User: The target is an FCD domain-containing protein from Bacillota.

Target sequence: MFKPVKNMKVYEQVVDQIKEMVRVGQIKKGDKLPTERVMAEELQVSRTSIREAMRALEVVGLIESRQGAGNYIREEFDDVLLEPLSIVFMLQNGTNKDIFELREVLELSTIFLSVMRISDEELKKLGELVERFKTSRDEEENVKIDSEFHSIIVKGANNVLITNLLEGVSELVDKFISEGRRAILSDERNRGKLLDFHEKIYLAIKNRDAYSAYKHMQEHFQLIKENI

Starting nanobody, numbered sequentially like the target: EVQLVESGGGVVQPGGSLRLSCVASRIGVRLFLVAWYRQTPGNQRDWLATIHFDGLSKYADSVKGRFTVSRDNAKNTVYLQMNSLRPEDTALYYCRDQIRNYWGQGTLVTVSS

Model: Every effect described here rests on a structure prediction model's assessment of the interface, so structures and outcomes alike are computed, not measured.

User: Is the nanobody with Leu33 to Thr, Leu56 to Ser, Ser57 to Asp and Gln98 to Phe predicted to bind more strongly?

Model: No, it appears far weaker, and the model cannot place it reliably. Both leucines originally rest against target Met116, while Gln98 in CDR3 hydrogen-bonds to the backbone of target Arg208, Ala210 and Tyr211. Phenylalanine's side chain cannot make such bonds, though any of the four substitutions could contribute.

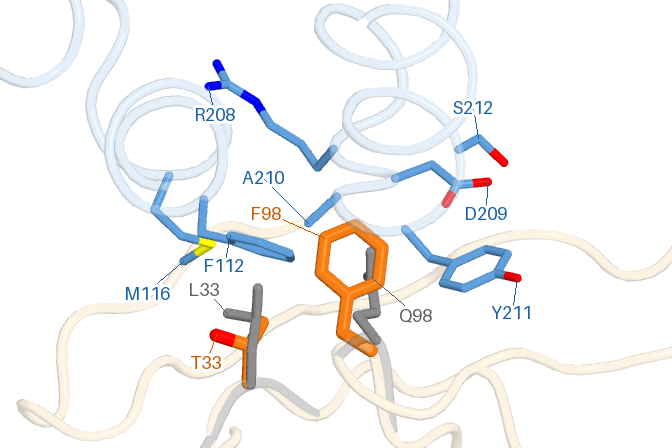
Gln98 to Phe and Leu33 to Thr, overlaid on the parent's pose near target Met116 and Arg208 to Ser212, with old side chains gray, new ones orange and target residues blue. Here and below, any dashes link polar atoms that lie close in one sampled model; the text counts only contacts that most of the models share.

User: Do Lys58 to Ala and Asn101 to Asp tend to improve or spoil binding?

Model: Neither, by prediction, so the parent stays. Alanine gives up most of Lys58's contact with target Met116 but removes a positive charge near target Arg208, and these effects may cancel. Asp101 lies against target Tyr211 as asparagine does.

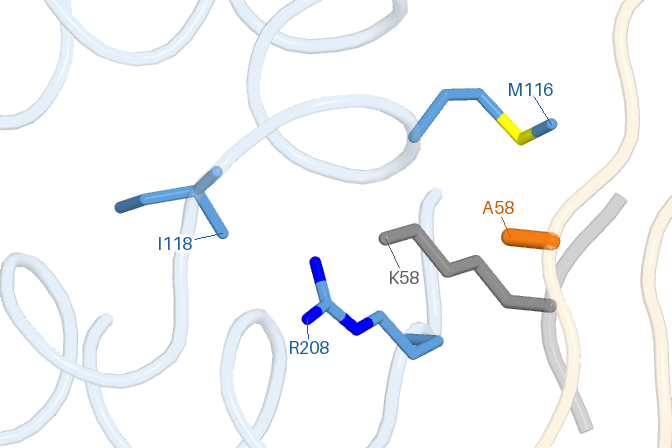
Lys58 to Ala beside target Met116, Ile118 and Arg208.

User: Claim: Leu33 to Phe, Ser57 to Thr, Ile99 to Glu and Asn101 to Asp improve on the parent. Agree or disagree?

Model: Disagree; predicted binding is worse, with no dependable placement. Ile99 contacts target Phe112, and putting a charge against that ring may be costly, but this round cannot isolate it.

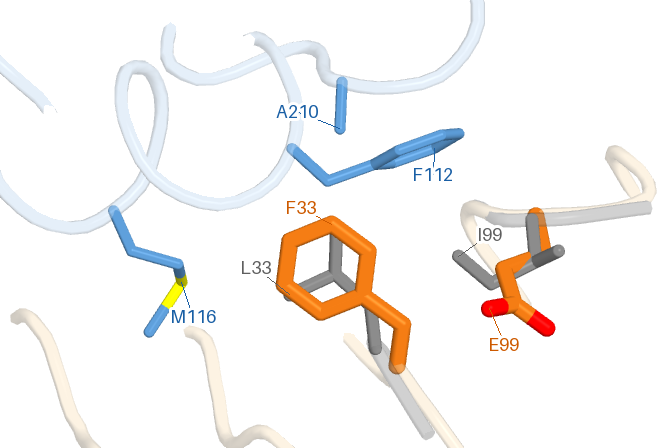
Leu33 to Phe and Ile99 to Glu near target Phe112, Met116 and Ala210.

User: Is the variant with Leu56 to Phe and Arg100 to Met predicted to bind more strongly?

Model: No, it appears comparable and is not kept. Phe56 in CDR2 retains the contact with target Met116 and also reaches target Arg117, without evident benefit. Either residue at 100 only grazes target Tyr211.

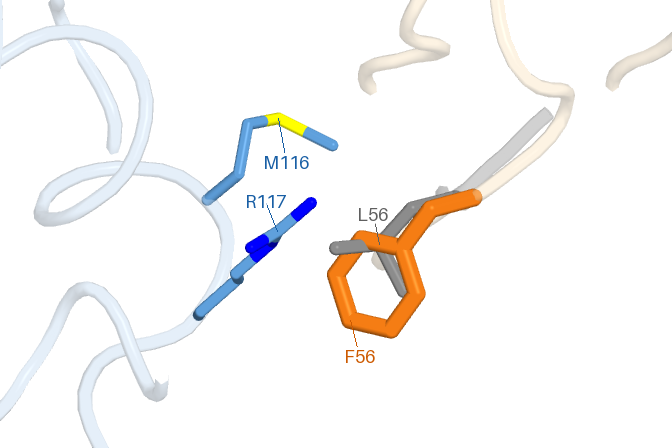
Leu56 to Phe beside target Met116 and Arg117.

User: Do His52 to Lys and Lys58 to Arg help or hurt?

Model: They are predicted to help, and this becomes the parent. Where Lys58 leans on target Met116 and Arg208, Arg58 hydrogen-bonds to the backbone of target Met116 and Ile118, though it remains near Arg208's like charge. Position 52 merely trades a faint touch on Met116 for one on target Leu113. Arginine's extra hydrogen-bond donors are the likelier explanation, but the substitutions come together.

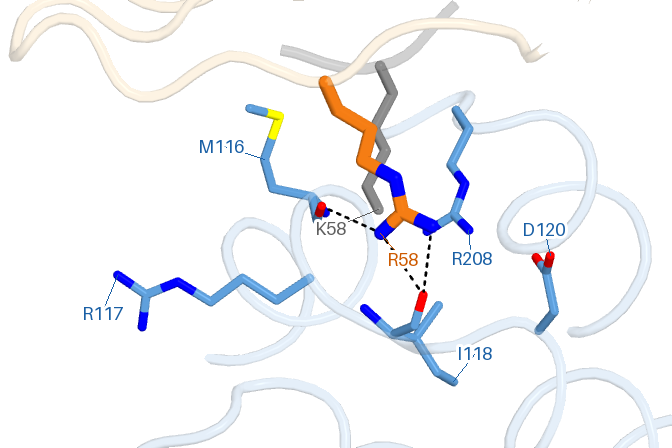
Lys58 to Arg among target Met116, Ile118, Asp120 and Arg208.

User: Claim: Gly55 to Asp, Ser57 to Thr, Ile99 to Arg and Asn101 to Asp make a better binder. Agree?

Model: Disagree; it is predicted to be far worse, and its position is uncertain. Gly55 has no stable contact to lose, whereas Ile99's nonpolar partner, target Phe112, again meets a charged residue. That is one possible cause among four.

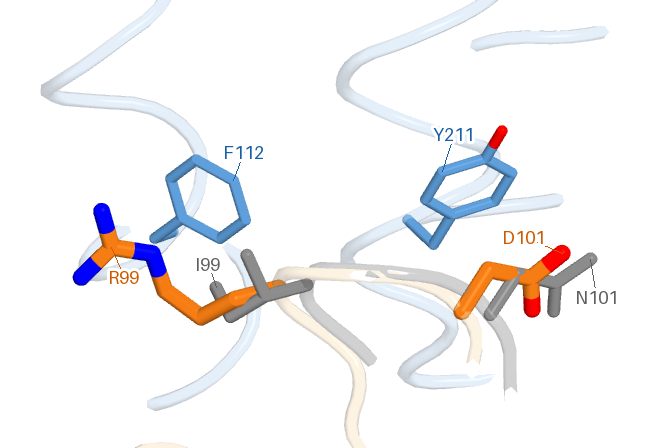
Ile99 to Arg and Asn101 to Asp near target Phe112 and Tyr211.

User: Is the variant with Leu33 to Phe and Ile99 to Tyr predicted to bind more strongly?

Model: No, it appears weaker. In the parent, Leu33 in CDR1 brushes target Phe112, Met116 and Ala210, and Ile99 meets Phe112. Aromatic rings seem reasonable for this nonpolar patch, but no trustworthy arrangement emerges, so contacts do not explain the loss.

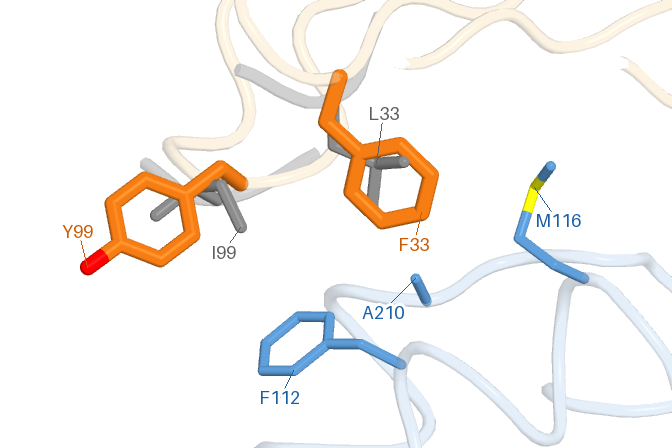
Leu33 to Phe and Ile99 to Tyr near target Phe112, Met116 and Ala210.

User: Do Leu33 to Glu, Thr50 to Met, Arg96 to Phe and Asn101 to Trp improve or spoil binding?

Model: They spoil predicted binding badly, leaving no clear docking. Phe96 cannot form Arg96's salt bridge with target Asp209, Glu33 brings charge to a nonpolar patch, and larger residues replace those touching target Met116 and Tyr211. Each could matter.

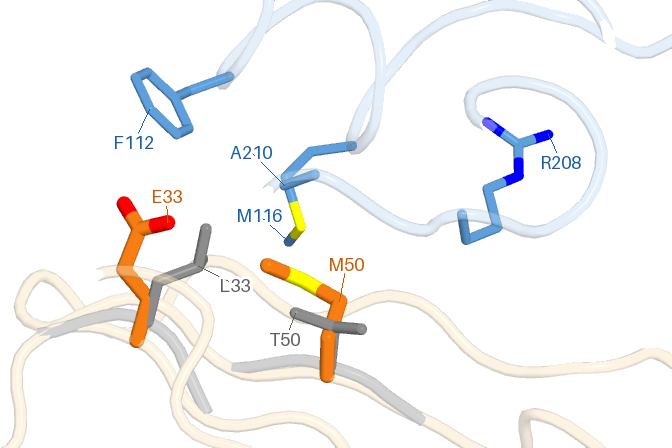
Leu33 to Glu and Thr50 to Met, overlaid on the parent's pose near target Phe112, Met116, Arg208 and Ala210.

User: Claim: Leu33 to Phe with Gly55 to Asp beats the parent. Agree?

Model: Disagree; predicted binding is worse. The parent's Leu33 touches the target only lightly and Gly55 makes no lasting contact. With the variant's placement unresolved, the cause is unclear.

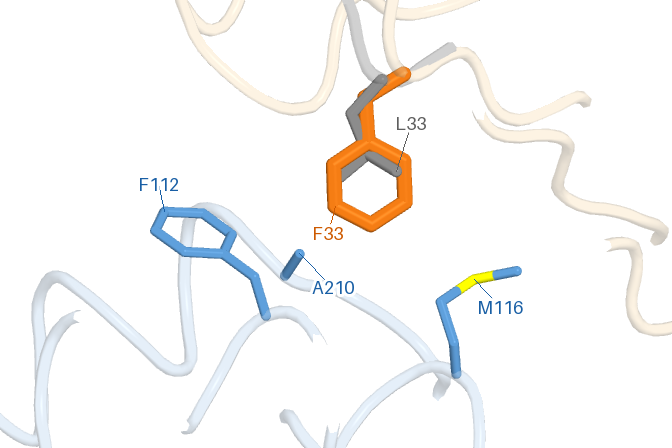
Leu33 to Phe near target Phe112, Met116 and Ala210.

User: Are Leu33 to Val, Arg58 to Ser, Arg96 to Phe and Asn101 to Pro predicted to strengthen binding?

Model: No, it appears much weaker, with no convincing complex. Removing both arginines takes away the backbone hydrogen bonds to target Met116 and Ile118 and the salt bridge to target Asp209. Proline may also distort CDR3.

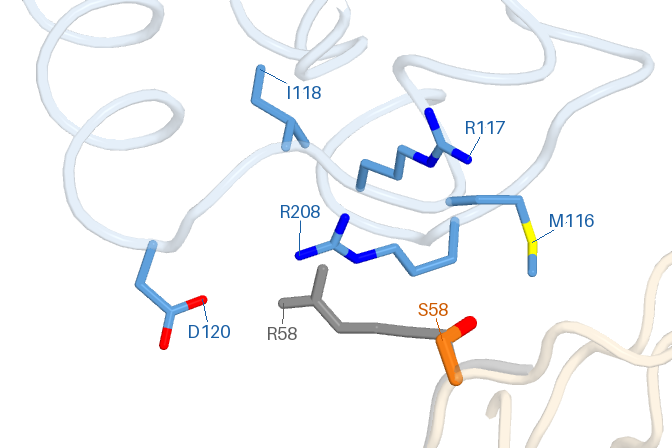
Arg58 to Ser, overlaid on the parent's pose near target Met116, Ile118 and Arg208.

User: Do Leu56 to Lys and Ile99 to Tyr tend to help or hurt?

Model: They are predicted to hurt greatly. Both replace nonpolar side chains, which in the parent meet target Met116 and Phe112 respectively. The model finds no reliable fit to show what goes amiss.

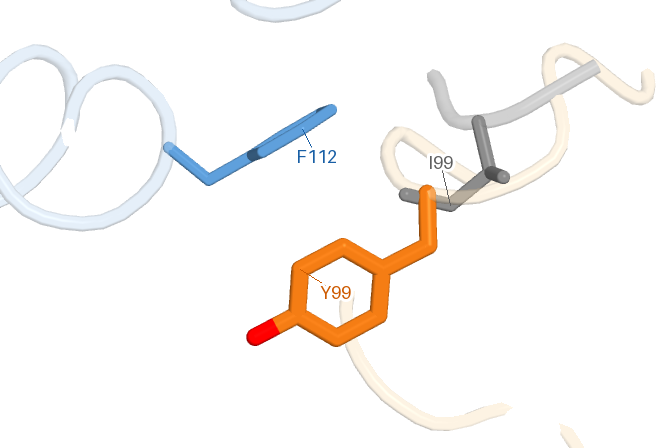
Ile99 to Tyr beside target Phe112.

User: Claim: Phe32 to Glu with Ser57 to Asp gives a better binder. Agree?

Model: Agree; it is predicted to bind better and becomes the parent. The contacts do not say why: position 32 has no consistent partner before or after, and 57 still just skims target Met116.

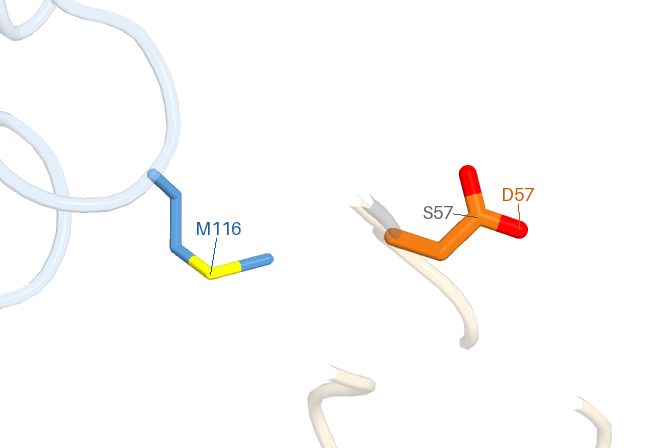
Ser57 to Asp beside target Met116.

User: Is the variant with Gln98 to Tyr and Asn101 to Val predicted to bind more strongly?

Model: No, it appears far weaker and has no settled position. Gln98's amide suits the exposed backbone around target Arg208, and a bulky ring probably cannot stand in for it. Replacing Asn101 beside target Tyr211 may contribute too.

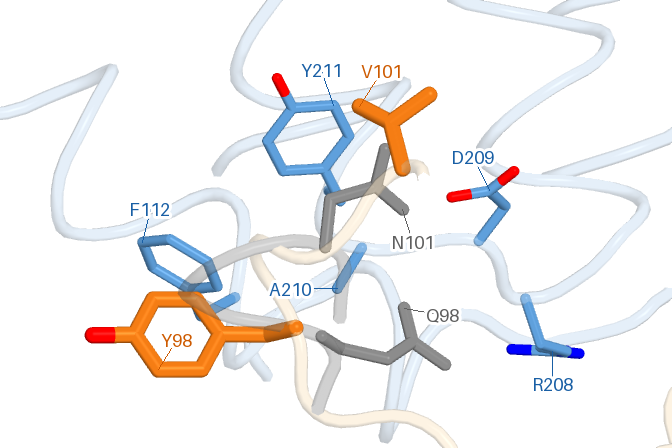
Gln98 to Tyr and Asn101 to Val, overlaid on the parent's pose near target Arg208 to Tyr211.

User: Do Ile99 to Tyr and Asn101 to Ile improve or spoil binding?

Model: They spoil it severely in the prediction, which offers no credible docking. Both alter CDR3's contacts, with target Phe112 and Tyr211 respectively. Position 101 may prefer a small polar residue, but that is not isolated.

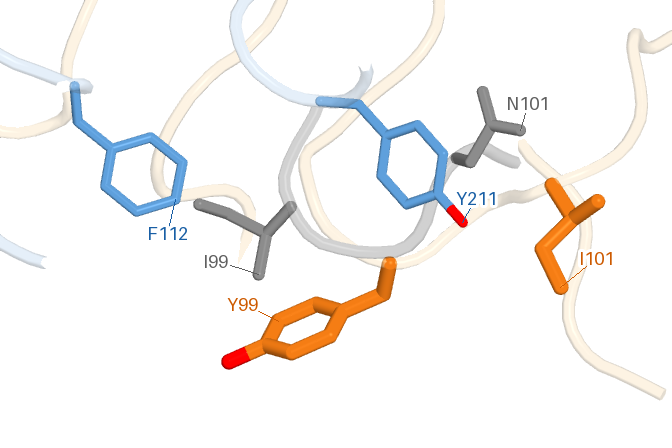
Ile99 to Tyr and Asn101 to Ile near target Phe112 and Tyr211.

User: Claim: Leu33 to Phe, Gly55 to Asp, Leu56 to Lys and Ile99 to Tyr improve on the parent. Agree?

Model: Agree; predicted binding is better, and all four carry forward. Phe33 sits firmly against target Phe112, Met116 and Ala210, which leucine only brushes. Unlike glycine, Asp55 contacts Met116 and forms a salt bridge with target Arg117. Lys56 largely releases those two residues, and Tyr99 keeps the Phe112 contact.

Framework Tyr37 gains hydrogen bonds to the backbone of target Asn207 and Arg208, and framework Trp47 reaches Asn207, while Arg58 loses its bond to target Ile118 and Gln98 its bond to Ala210. All four substitutions appear in earlier variants that fare worse, so they may depend on one another or on Glu32 and Asp57.

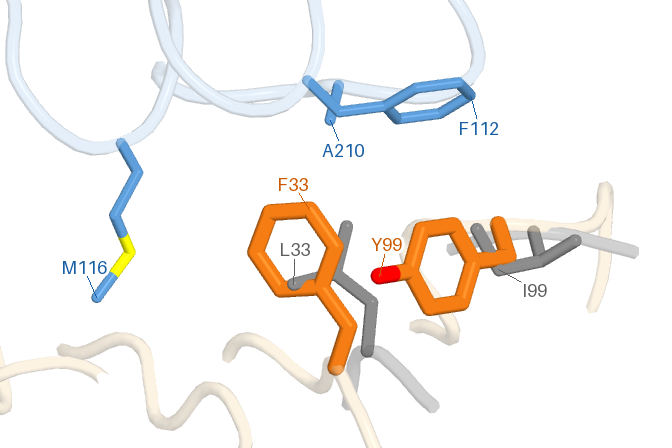
Leu33 to Phe and Ile99 to Tyr near target Phe112, Met116 and Ala210.

User: Are Phe33 to Ile and Arg96 to Ala predicted to strengthen binding?

Model: No, it appears far weaker, and the placement becomes unreliable. Isoleucine offers less surface to the nonpolar patch. Alanine cannot keep Arg96's salt bridge to target Asp209, hydrogen bond to target Ser212 or contact with target Tyr211. Either loss could be responsible.

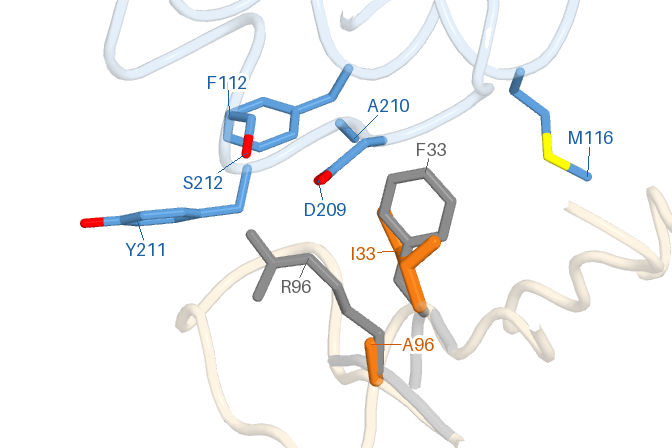
Phe33 to Ile and Arg96 to Ala, overlaid on the parent's pose near target Phe112, Met116, Asp209 and Ser212.

User: Which design is best overall?

Model: The one from round fifteen, with Glu32, Phe33, Lys52, Asp55, Lys56, Asp57, Arg58 and Tyr99. It is predicted to bind far better than the start, with moderate confidence in its interface.

Final sequence: EVQLVESGGGVVQPGGSLRLSCVASRIGVRLEFVAWYRQTPGNQRDWLATIKFDDKDRYADSVKGRFTVSRDNAKNTVYLQMNSLRPEDTALYYCRDQYRNYWGQGTLVTVSS

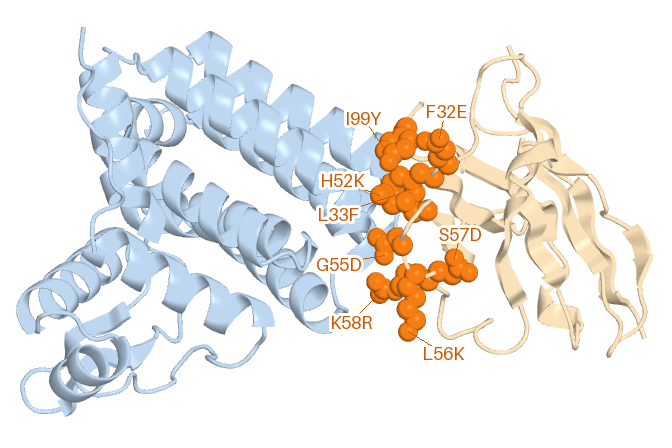
The whole final complex, with the target pale blue, the nanobody pale orange and the changed side chains as orange spheres.

User: What does this target want from a binder?

Model: The predictions favor covering target Phe112, Met116 and Ala210 with large uncharged side chains, here Phe33 and Tyr99, although these rings appear in an improved design only alongside other substitutions. Around that patch they favor polar partners: Asp55 for target Arg117, Arg58 for the backbone of target Met116, and Arg96 for target Asp209. The target's backbone from Asn207 to Tyr211 takes hydrogen bonds from Gln98 and framework residues such as Tyr37, while a small polar residue at 101 lies against Tyr211.

They disfavor variants that remove Arg96, put an aromatic ring at 98, add charge at 33 or 99, or make 101 nonpolar. Every round changes several residues at once, so these preferences are inferences, best checked in combination.